# Designing a minibinder against an abasic site processing protein

The target was an abasic site processing protein from Pseudomonadota, possibly a single domain of it. Its binding site combined a helical stretch rich in aromatic residues with neighbouring loops bearing hydrophobic and positively charged side chains.

Target sequence: MCSRFHQSLSGISTDGFNIDELFKRNAVAQCEKEGVQDIFPDHNANIFIGVNNMFVEKRARWGFPPVRVGNRPITNIRNLDSWWWKEYNGEYLTKKEYRCIIPFLKFAEPPRKPAWFCVKNRCSSFFAGVWRPWHGERLLKISEKRNRVKTVRNWDLFAFLTTFPNDIVKPYHPKSMPVILSTHEEVVSWFSEGYDSLKKAQKPLENNLLSCVN

Starting binder, 63 residues in three helices: DTEEEVIEIAKEVIQMLEQDDDDDSFGDDARQLAEFVKEFMERNFPNSPGAKEILDMLEEFLQ

Structure prediction before any mutation:
Amino acid sequence: MCSRFHQSLSGISTDGFNIDELFKRNAVAQCEKEGVQDIFPDHNANIFIGVNNMFVEKRARWGFPPVRVGNRPITNIRNLDSWWWKEYNGEYLTKKEYRCIIPFLKFAEPPRKPAWFCVKNRCSSFFAGVWRPWHGERLLKISEKRNRVKTVRNWDLFAFLTTFPNDIVKPYHPKSMPVILSTHEEVVSWFSEGYDSLKKAQKPLENNLLSCVN
Amino acid sequence: DTEEEVIEIAKEVIQMLEQDDDDDSFGDDARQLAEFVKEFMERNFPNSPGAKEILDMLEEFLQ
């Protein structure tokens, strides 16, 4: 599974963006690479959600709640037909308001000795995600280096869609890669009701659009 | 532990198996739980229609 990516953080805007503004903002971030963050499961990242045909920036934590018998956040959406996704989280897969996209500079496979991958043309590189509000207990780092404290609060959580790897990723991670939205049409289509938009999006980026940058 | 409770636990174990990455110990824990749950369901609910679908999926993951 994908468990590490880089994102350029420039603060949360209170304004909404139309799709042209969103893509311009993404292109600037990829060129300037200011405030680069190394994002792992349970870290916060910036996402965009759809509100009244605009894209609004939100800060969210990477990972849906672990299953009761486990302790790992659910960061990737692999099986759209699973009981977990359909019965427990189906609302967040099917309603347009719970769709999001996650801007990234590059992603790693595997996370510990990574090869790094980025989209060519750097004008648009978004993961296809979903988000949810959730009330419950998570561990929170109060200090970046030290203590984690059990914290009950309202959280905004996200996960992103994965698919089988293309020929660029497969040598480094044969099981999966993130779904990547790279065009205006793909982003607009992602913010649609129902399972059909998820199933249509669940395919790898074409080989000629992705680079290994190690 | 009712049949319904065990079925819900088994569905959660299937989710763990689906998020498994063979590169760490998480997958080993998921497979151990799957074997335990599978054996428990086979012993206690061998003829349940609700359990059969889940047992078939657990068997497929465990090979």

All structures and binding changes described here were predicted by computation, not observed in experiments. Each trial added mutations to the best binder so far, called the working design.

## The Arg72 loop and the tryptophan patch

In trial 1, the binder bearing phenylalanine 26 to tyrosine was predicted to outperform the starting design. Phe26, in the second helix, had rested against target Arg72. Tyrosine kept that contact and also reached Gly70, while binder Gln19 gained a hydrogen bond to the backbone of target Pro73. A hydroxyl-bearing ring plausibly suited this loop's exposed polar groups. Tyr26 entered the working design.

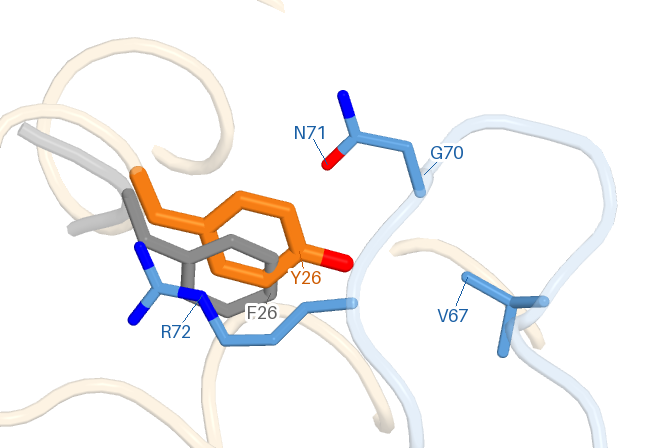
Phenylalanine 26 to tyrosine near target Gly70 and Arg72, with the old side chain gray, the new one orange and target residues blue. Dashes in these pictures mark polar contacts in a single prediction; the text follows the consensus of the predictions, so the two can differ.

Trial 2 evaluated glutamine 15 to arginine, which greatly hurt predicted binding. Gln15, in the first helix, had nestled among target Val67, Ile74 and Trp84. The variant could not be placed reliably, but a longer, charged side chain probably fitted this hydrophobic cluster poorly. Gln15 stayed.

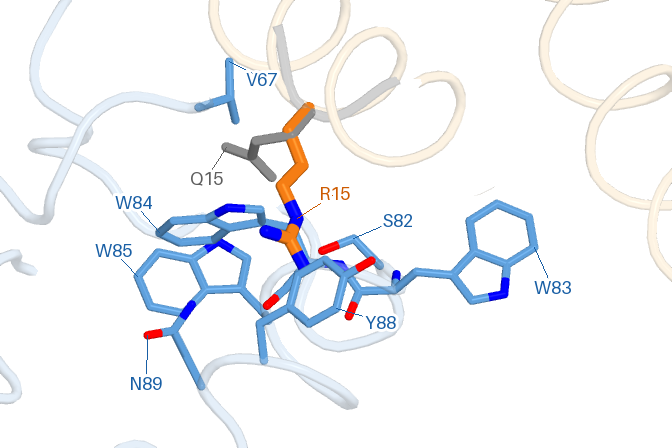
Glutamine 15 to arginine, overlaid on the earlier pose, near target Val67, Trp83 and Trp84.

In trial 3, scoring isoleucine 9 to valine with glutamate 53 to lysine suggested essentially unchanged binding. Either residue at binder position 9 only grazed target Val69. In the third helix, Lys53 leaned on target Trp83 as glutamate had, suggesting that this contact depended little on charge. Neither mutation was kept.

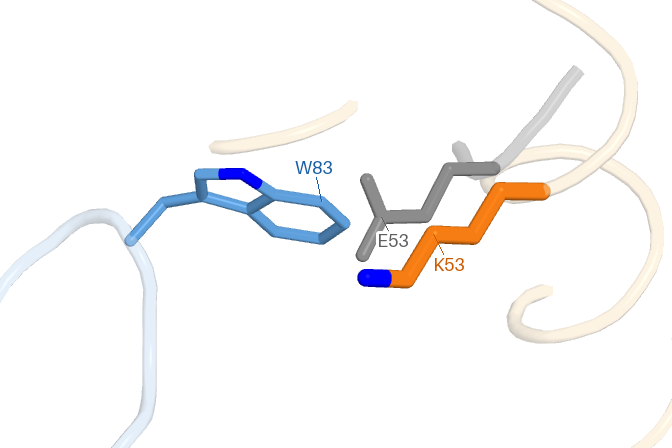
Glutamate 53 to lysine beside target Trp83.

## Polar contacts along the first helix

In trial 4, the binder bearing glutamate 18 to aspartate was predicted to perform like the working design. The shorter acid gave up a hydrogen bond to target Asn79 and lay against Arg78 instead, while binder Tyr26 gained hydrogen bonds to the target's backbone. These changes may have balanced out. Glu18 remained.

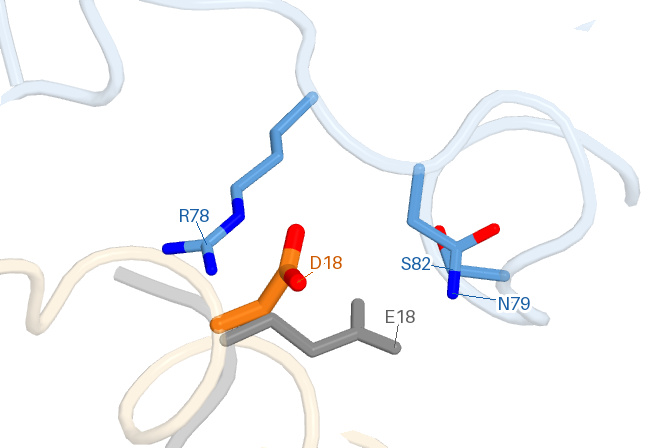
Glutamate 18 to aspartate near target Arg78, Asn79 and Ser82.

Trial 5 evaluated glutamate 8 to aspartate with lysine 11 to alanine, which hurt predicted binding. Glu8 had hydrogen-bonded to target Tyr88, although it sat near the like-charged Glu87. Lys11 had lain against target Trp83 and formed a salt bridge with Glu87. The new pose was uncertain, but shortening both side chains may have sacrificed contact while leaving the repulsion. The pair was dropped.

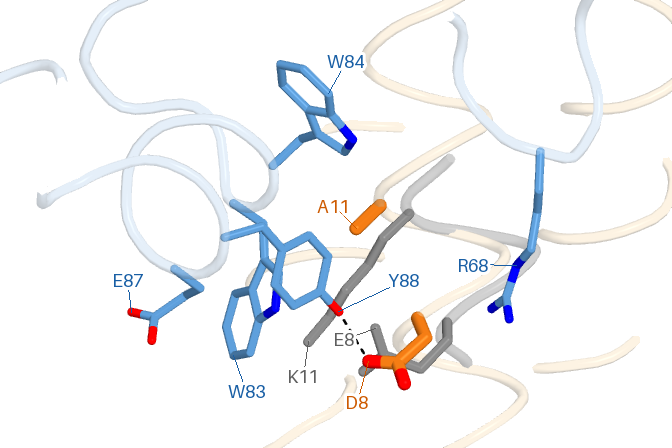
Glutamate 8 to aspartate and lysine 11 to alanine near target Trp83, Glu87 and Tyr88.

In trial 6, scoring glutamine 19 to valine with aspartate 21 to tyrosine suggested much poorer binding. Gln19 had touched target Ile74 and hydrogen-bonded to the Pro73 backbone, which a valine side chain cannot do. Asp21, in the binder's following loop, had bonded to the backbone of target Met1. No dependable pose emerged, and either mutation could have been responsible. Both were discarded.

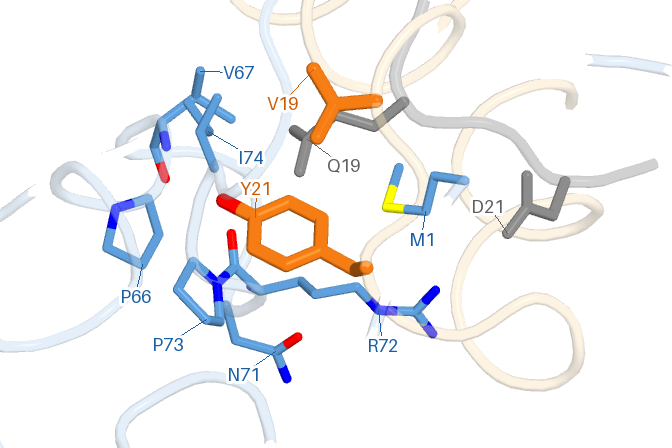
Glutamine 19 to valine and aspartate 21 to tyrosine, overlaid on the earlier pose, near target Met1, Pro73 and Ile74.

In trial 7, the binder bearing glutamine 15 to arginine and methionine 57 to isoleucine was predicted to fall far short of the working design. Met57, in the third helix, had contacted target Trp83, and the new contacts were uncertain. Arg15 alone had already caused a large drop, so little could be learned about Ile57. Neither was retained.

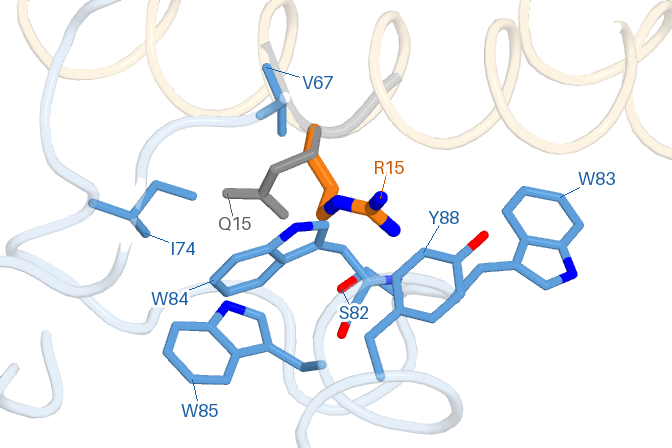
Glutamine 15 to arginine, overlaid on the earlier pose, near target Val67, Ile74 and Trp84.

Trial 8 evaluated glutamate 18 to lysine, which sharply weakened predicted binding. Glu18 had hydrogen-bonded to target Asn79, whereas the lysine variant found no convincing pose. Since aspartate had been tolerated, charge probably mattered more than length, with target Arg78 nearby to repel a lysine. Glu18 stayed.

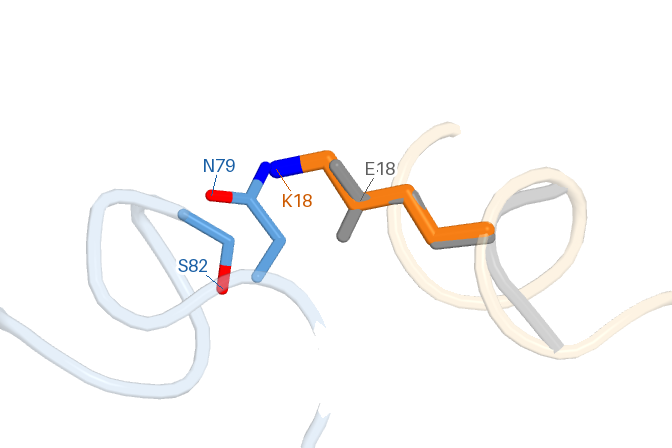
Glutamate 18 to lysine, overlaid on the earlier pose, near target Asn79 and Ser82.

In trial 9, scoring glutamate 12 to glycine with leucine 33 to arginine suggested poorer binding. Glu12 had contacted target Val67 and engaged Arg68 through a salt bridge and a backbone hydrogen bond. Leu33, in the second helix, had merely brushed target Val69. The pose was unreliable, but glycine removes the side chain and tends to destabilize helices, while arginine would put charge beside a valine. The pair was rejected.

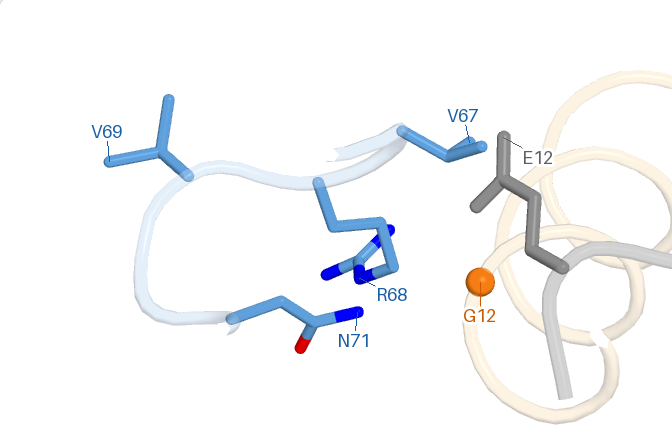
Glutamate 12 to glycine near target Val67, Arg68 and Val69.

In trial 10, the binder bearing lysine 11 to glutamate and glutamine 19 to arginine was predicted to fare far worse than the working design. Its placement was uncertain. Glu11 would have faced target Glu87 with a like charge, and Arg19 might have disrupted the hydrogen bond to the Pro73 backbone. The effects could not be separated, and neither mutation was kept.

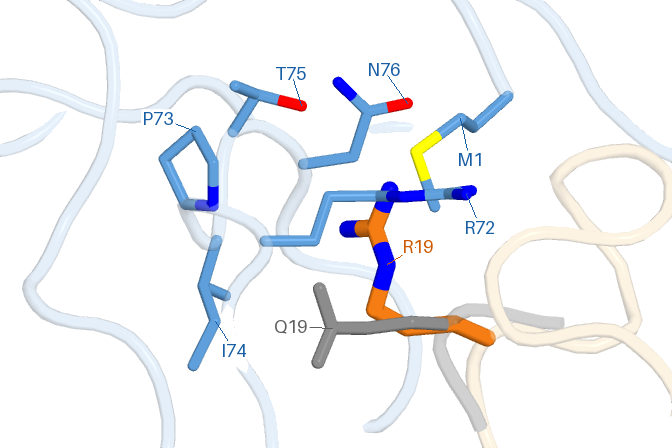
Glutamine 19 to arginine, overlaid on the earlier pose, near target Arg72, Pro73 and Ile74.

## Around Tyr88, Pro73 and Val67

Trial 11 evaluated glutamate 8 to phenylalanine with methionine 57 to glutamate, which greatly helped predicted binding. Phe8 settled against target Arg68, Trp83 and Tyr88, replacing an acid that had sat close to Glu87. Glu57 made no lasting target contact, and binder Lys11 lost its salt bridge. Aromatic packing and relief of repulsion were the likeliest explanation, although neither mutation was tested alone. Both joined the working design.

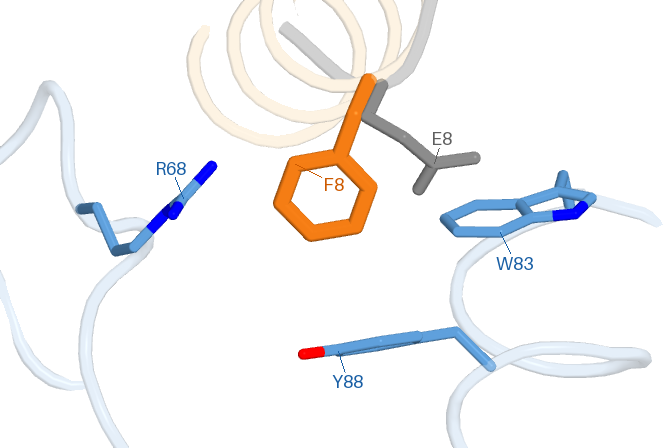
Glutamate 8 to phenylalanine among target Arg68, Trp83 and Tyr88.

In trial 12, scoring glutamine 19 to tyrosine with tyrosine 26 to histidine suggested much poorer binding. Gln19 had hydrogen-bonded to the backbone of target Pro73, and Tyr26 to that of Asn71. No trustworthy pose emerged, but a bulky ring at 19 and a smaller one at 26 could each have disturbed the fit to this loop. Both were dropped.

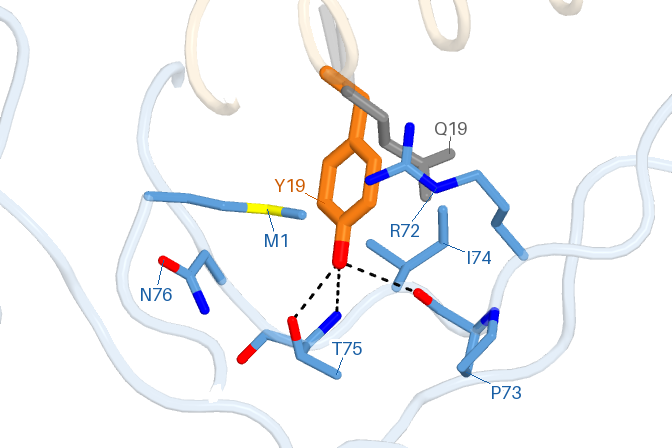
Glutamine 19 to tyrosine near target Met1, Pro73 and Ile74.

In trial 13, the binder bearing glutamine 15 to isoleucine was predicted to underperform the working design by a wide margin. Isoleucine still touched target Val67, Ile74 and Trp84, so its own contacts did not explain the loss. However, binder Gln19 shifted from target Pro73 to Thr75 and Asn76, and Tyr26 left Gly70. The branched side chain may have displaced the binder. Gln15 remained.

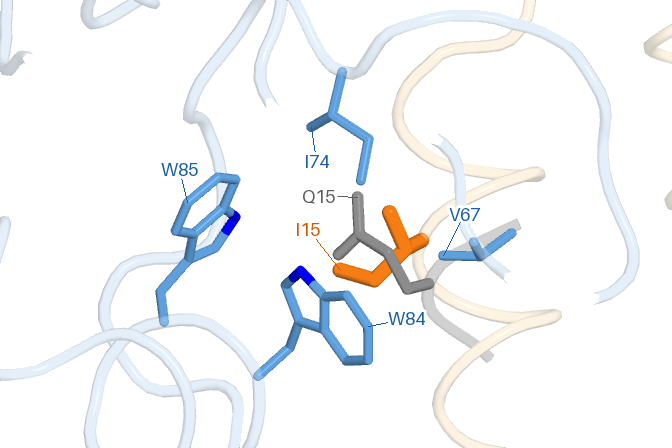
Glutamine 15 to isoleucine among target Val67, Ile74 and Trp84.

Trial 14 evaluated glutamine 15 to isoleucine with methionine 16 to leucine, which also greatly hurt predicted binding. Leu16 kept methionine's contacts with target Val69 and Gly70 and added Val67, but binder Gln19 and Tyr26 shifted as before. Leucine evidently did not compensate for Ile15, and the pair was discarded.

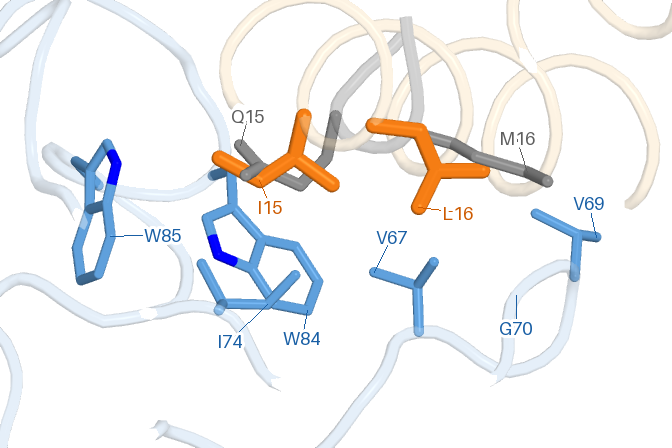
Glutamine 15 to isoleucine and methionine 16 to leucine near target Val67, Val69, Ile74 and Trp84.

## The two arginines at positions 68 and 78 of the target

In trial 15, scoring glutamate 12 to asparagine with glycine 27 to methionine suggested better binding. Asn12 lost the salt bridge to target Arg68 but kept the backbone hydrogen bond and the packing against Val67, Arg68 and Trp84. Binder Asp20 took over from Asp22 in pairing with target Lys175. Met27 made no persistent target contact, though replacing glycine may have steadied the second helix. Neither mutation could be credited alone, and both were carried forward.

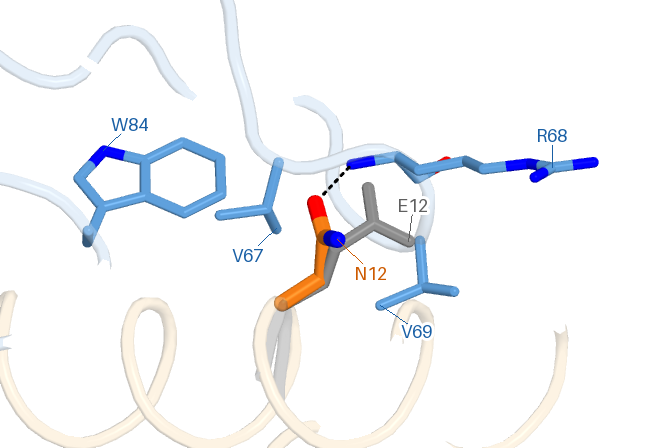
Glutamate 12 to asparagine near target Val67, Arg68 and Trp84.

In trial 16, the binder bearing glutamate 18 to aspartate and phenylalanine 61 to glutamate was predicted to match the working design. Asp18 traded the hydrogen bond to target Asn79 for a salt bridge with Arg78, apparently an even exchange. Position 61, in the third helix, had no stable target contact in either form. Neither mutation was adopted.

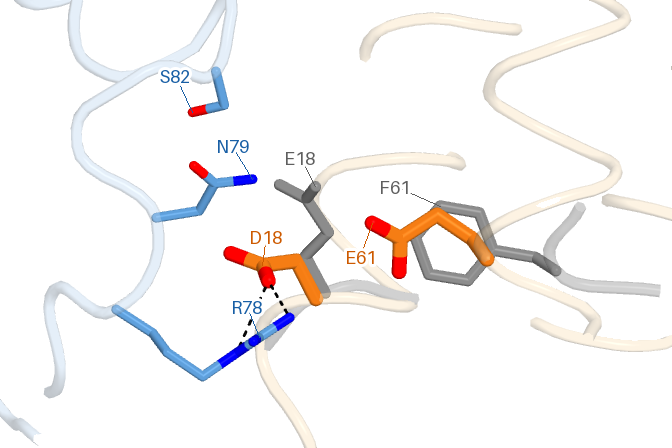
Glutamate 18 to aspartate and phenylalanine 61 to glutamate, with target Arg78, Asn79 and Ser82.

## The whole interface

The best design came from trial 15 and carried Phe8, Asn12, Tyr26, Met27 and Glu57. It was predicted to bind far better than the starting design, with a confidently modelled interface.

Final sequence: DTEEEVIFIAKNVIQMLEQDDDDDSYMDDARQLAEFVKEFMERNFPNSPGAKEILDELEEFLQ

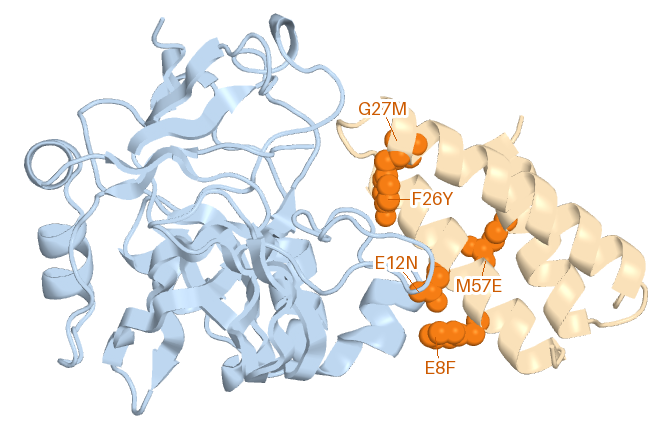
The final complex, with the target pale blue, the binder pale orange and the mutated side chains as orange spheres.

The binder's first helix carried most of the interface. The predictions favored an aromatic ring at position 8 against target Trp83 and Tyr88, and a polar side chain at 12 able to reach the Arg68 backbone, with no need for a salt bridge. They favored glutamine at 15 beside target Val67 and Trp84, and either acid at 18. Lys11 and Gln19 appeared worth keeping, although they were only changed alongside other residues. Beyond that helix, the models placed binder aspartates against target Arg72 and Lys175, and preferred tyrosine to phenylalanine at 26.

The predictions argued against arginine or isoleucine at binder position 15 and lysine at 18. Less certainly, they discouraged removing the side chain at 12 or placing an acid at 11, opposite target Glu87.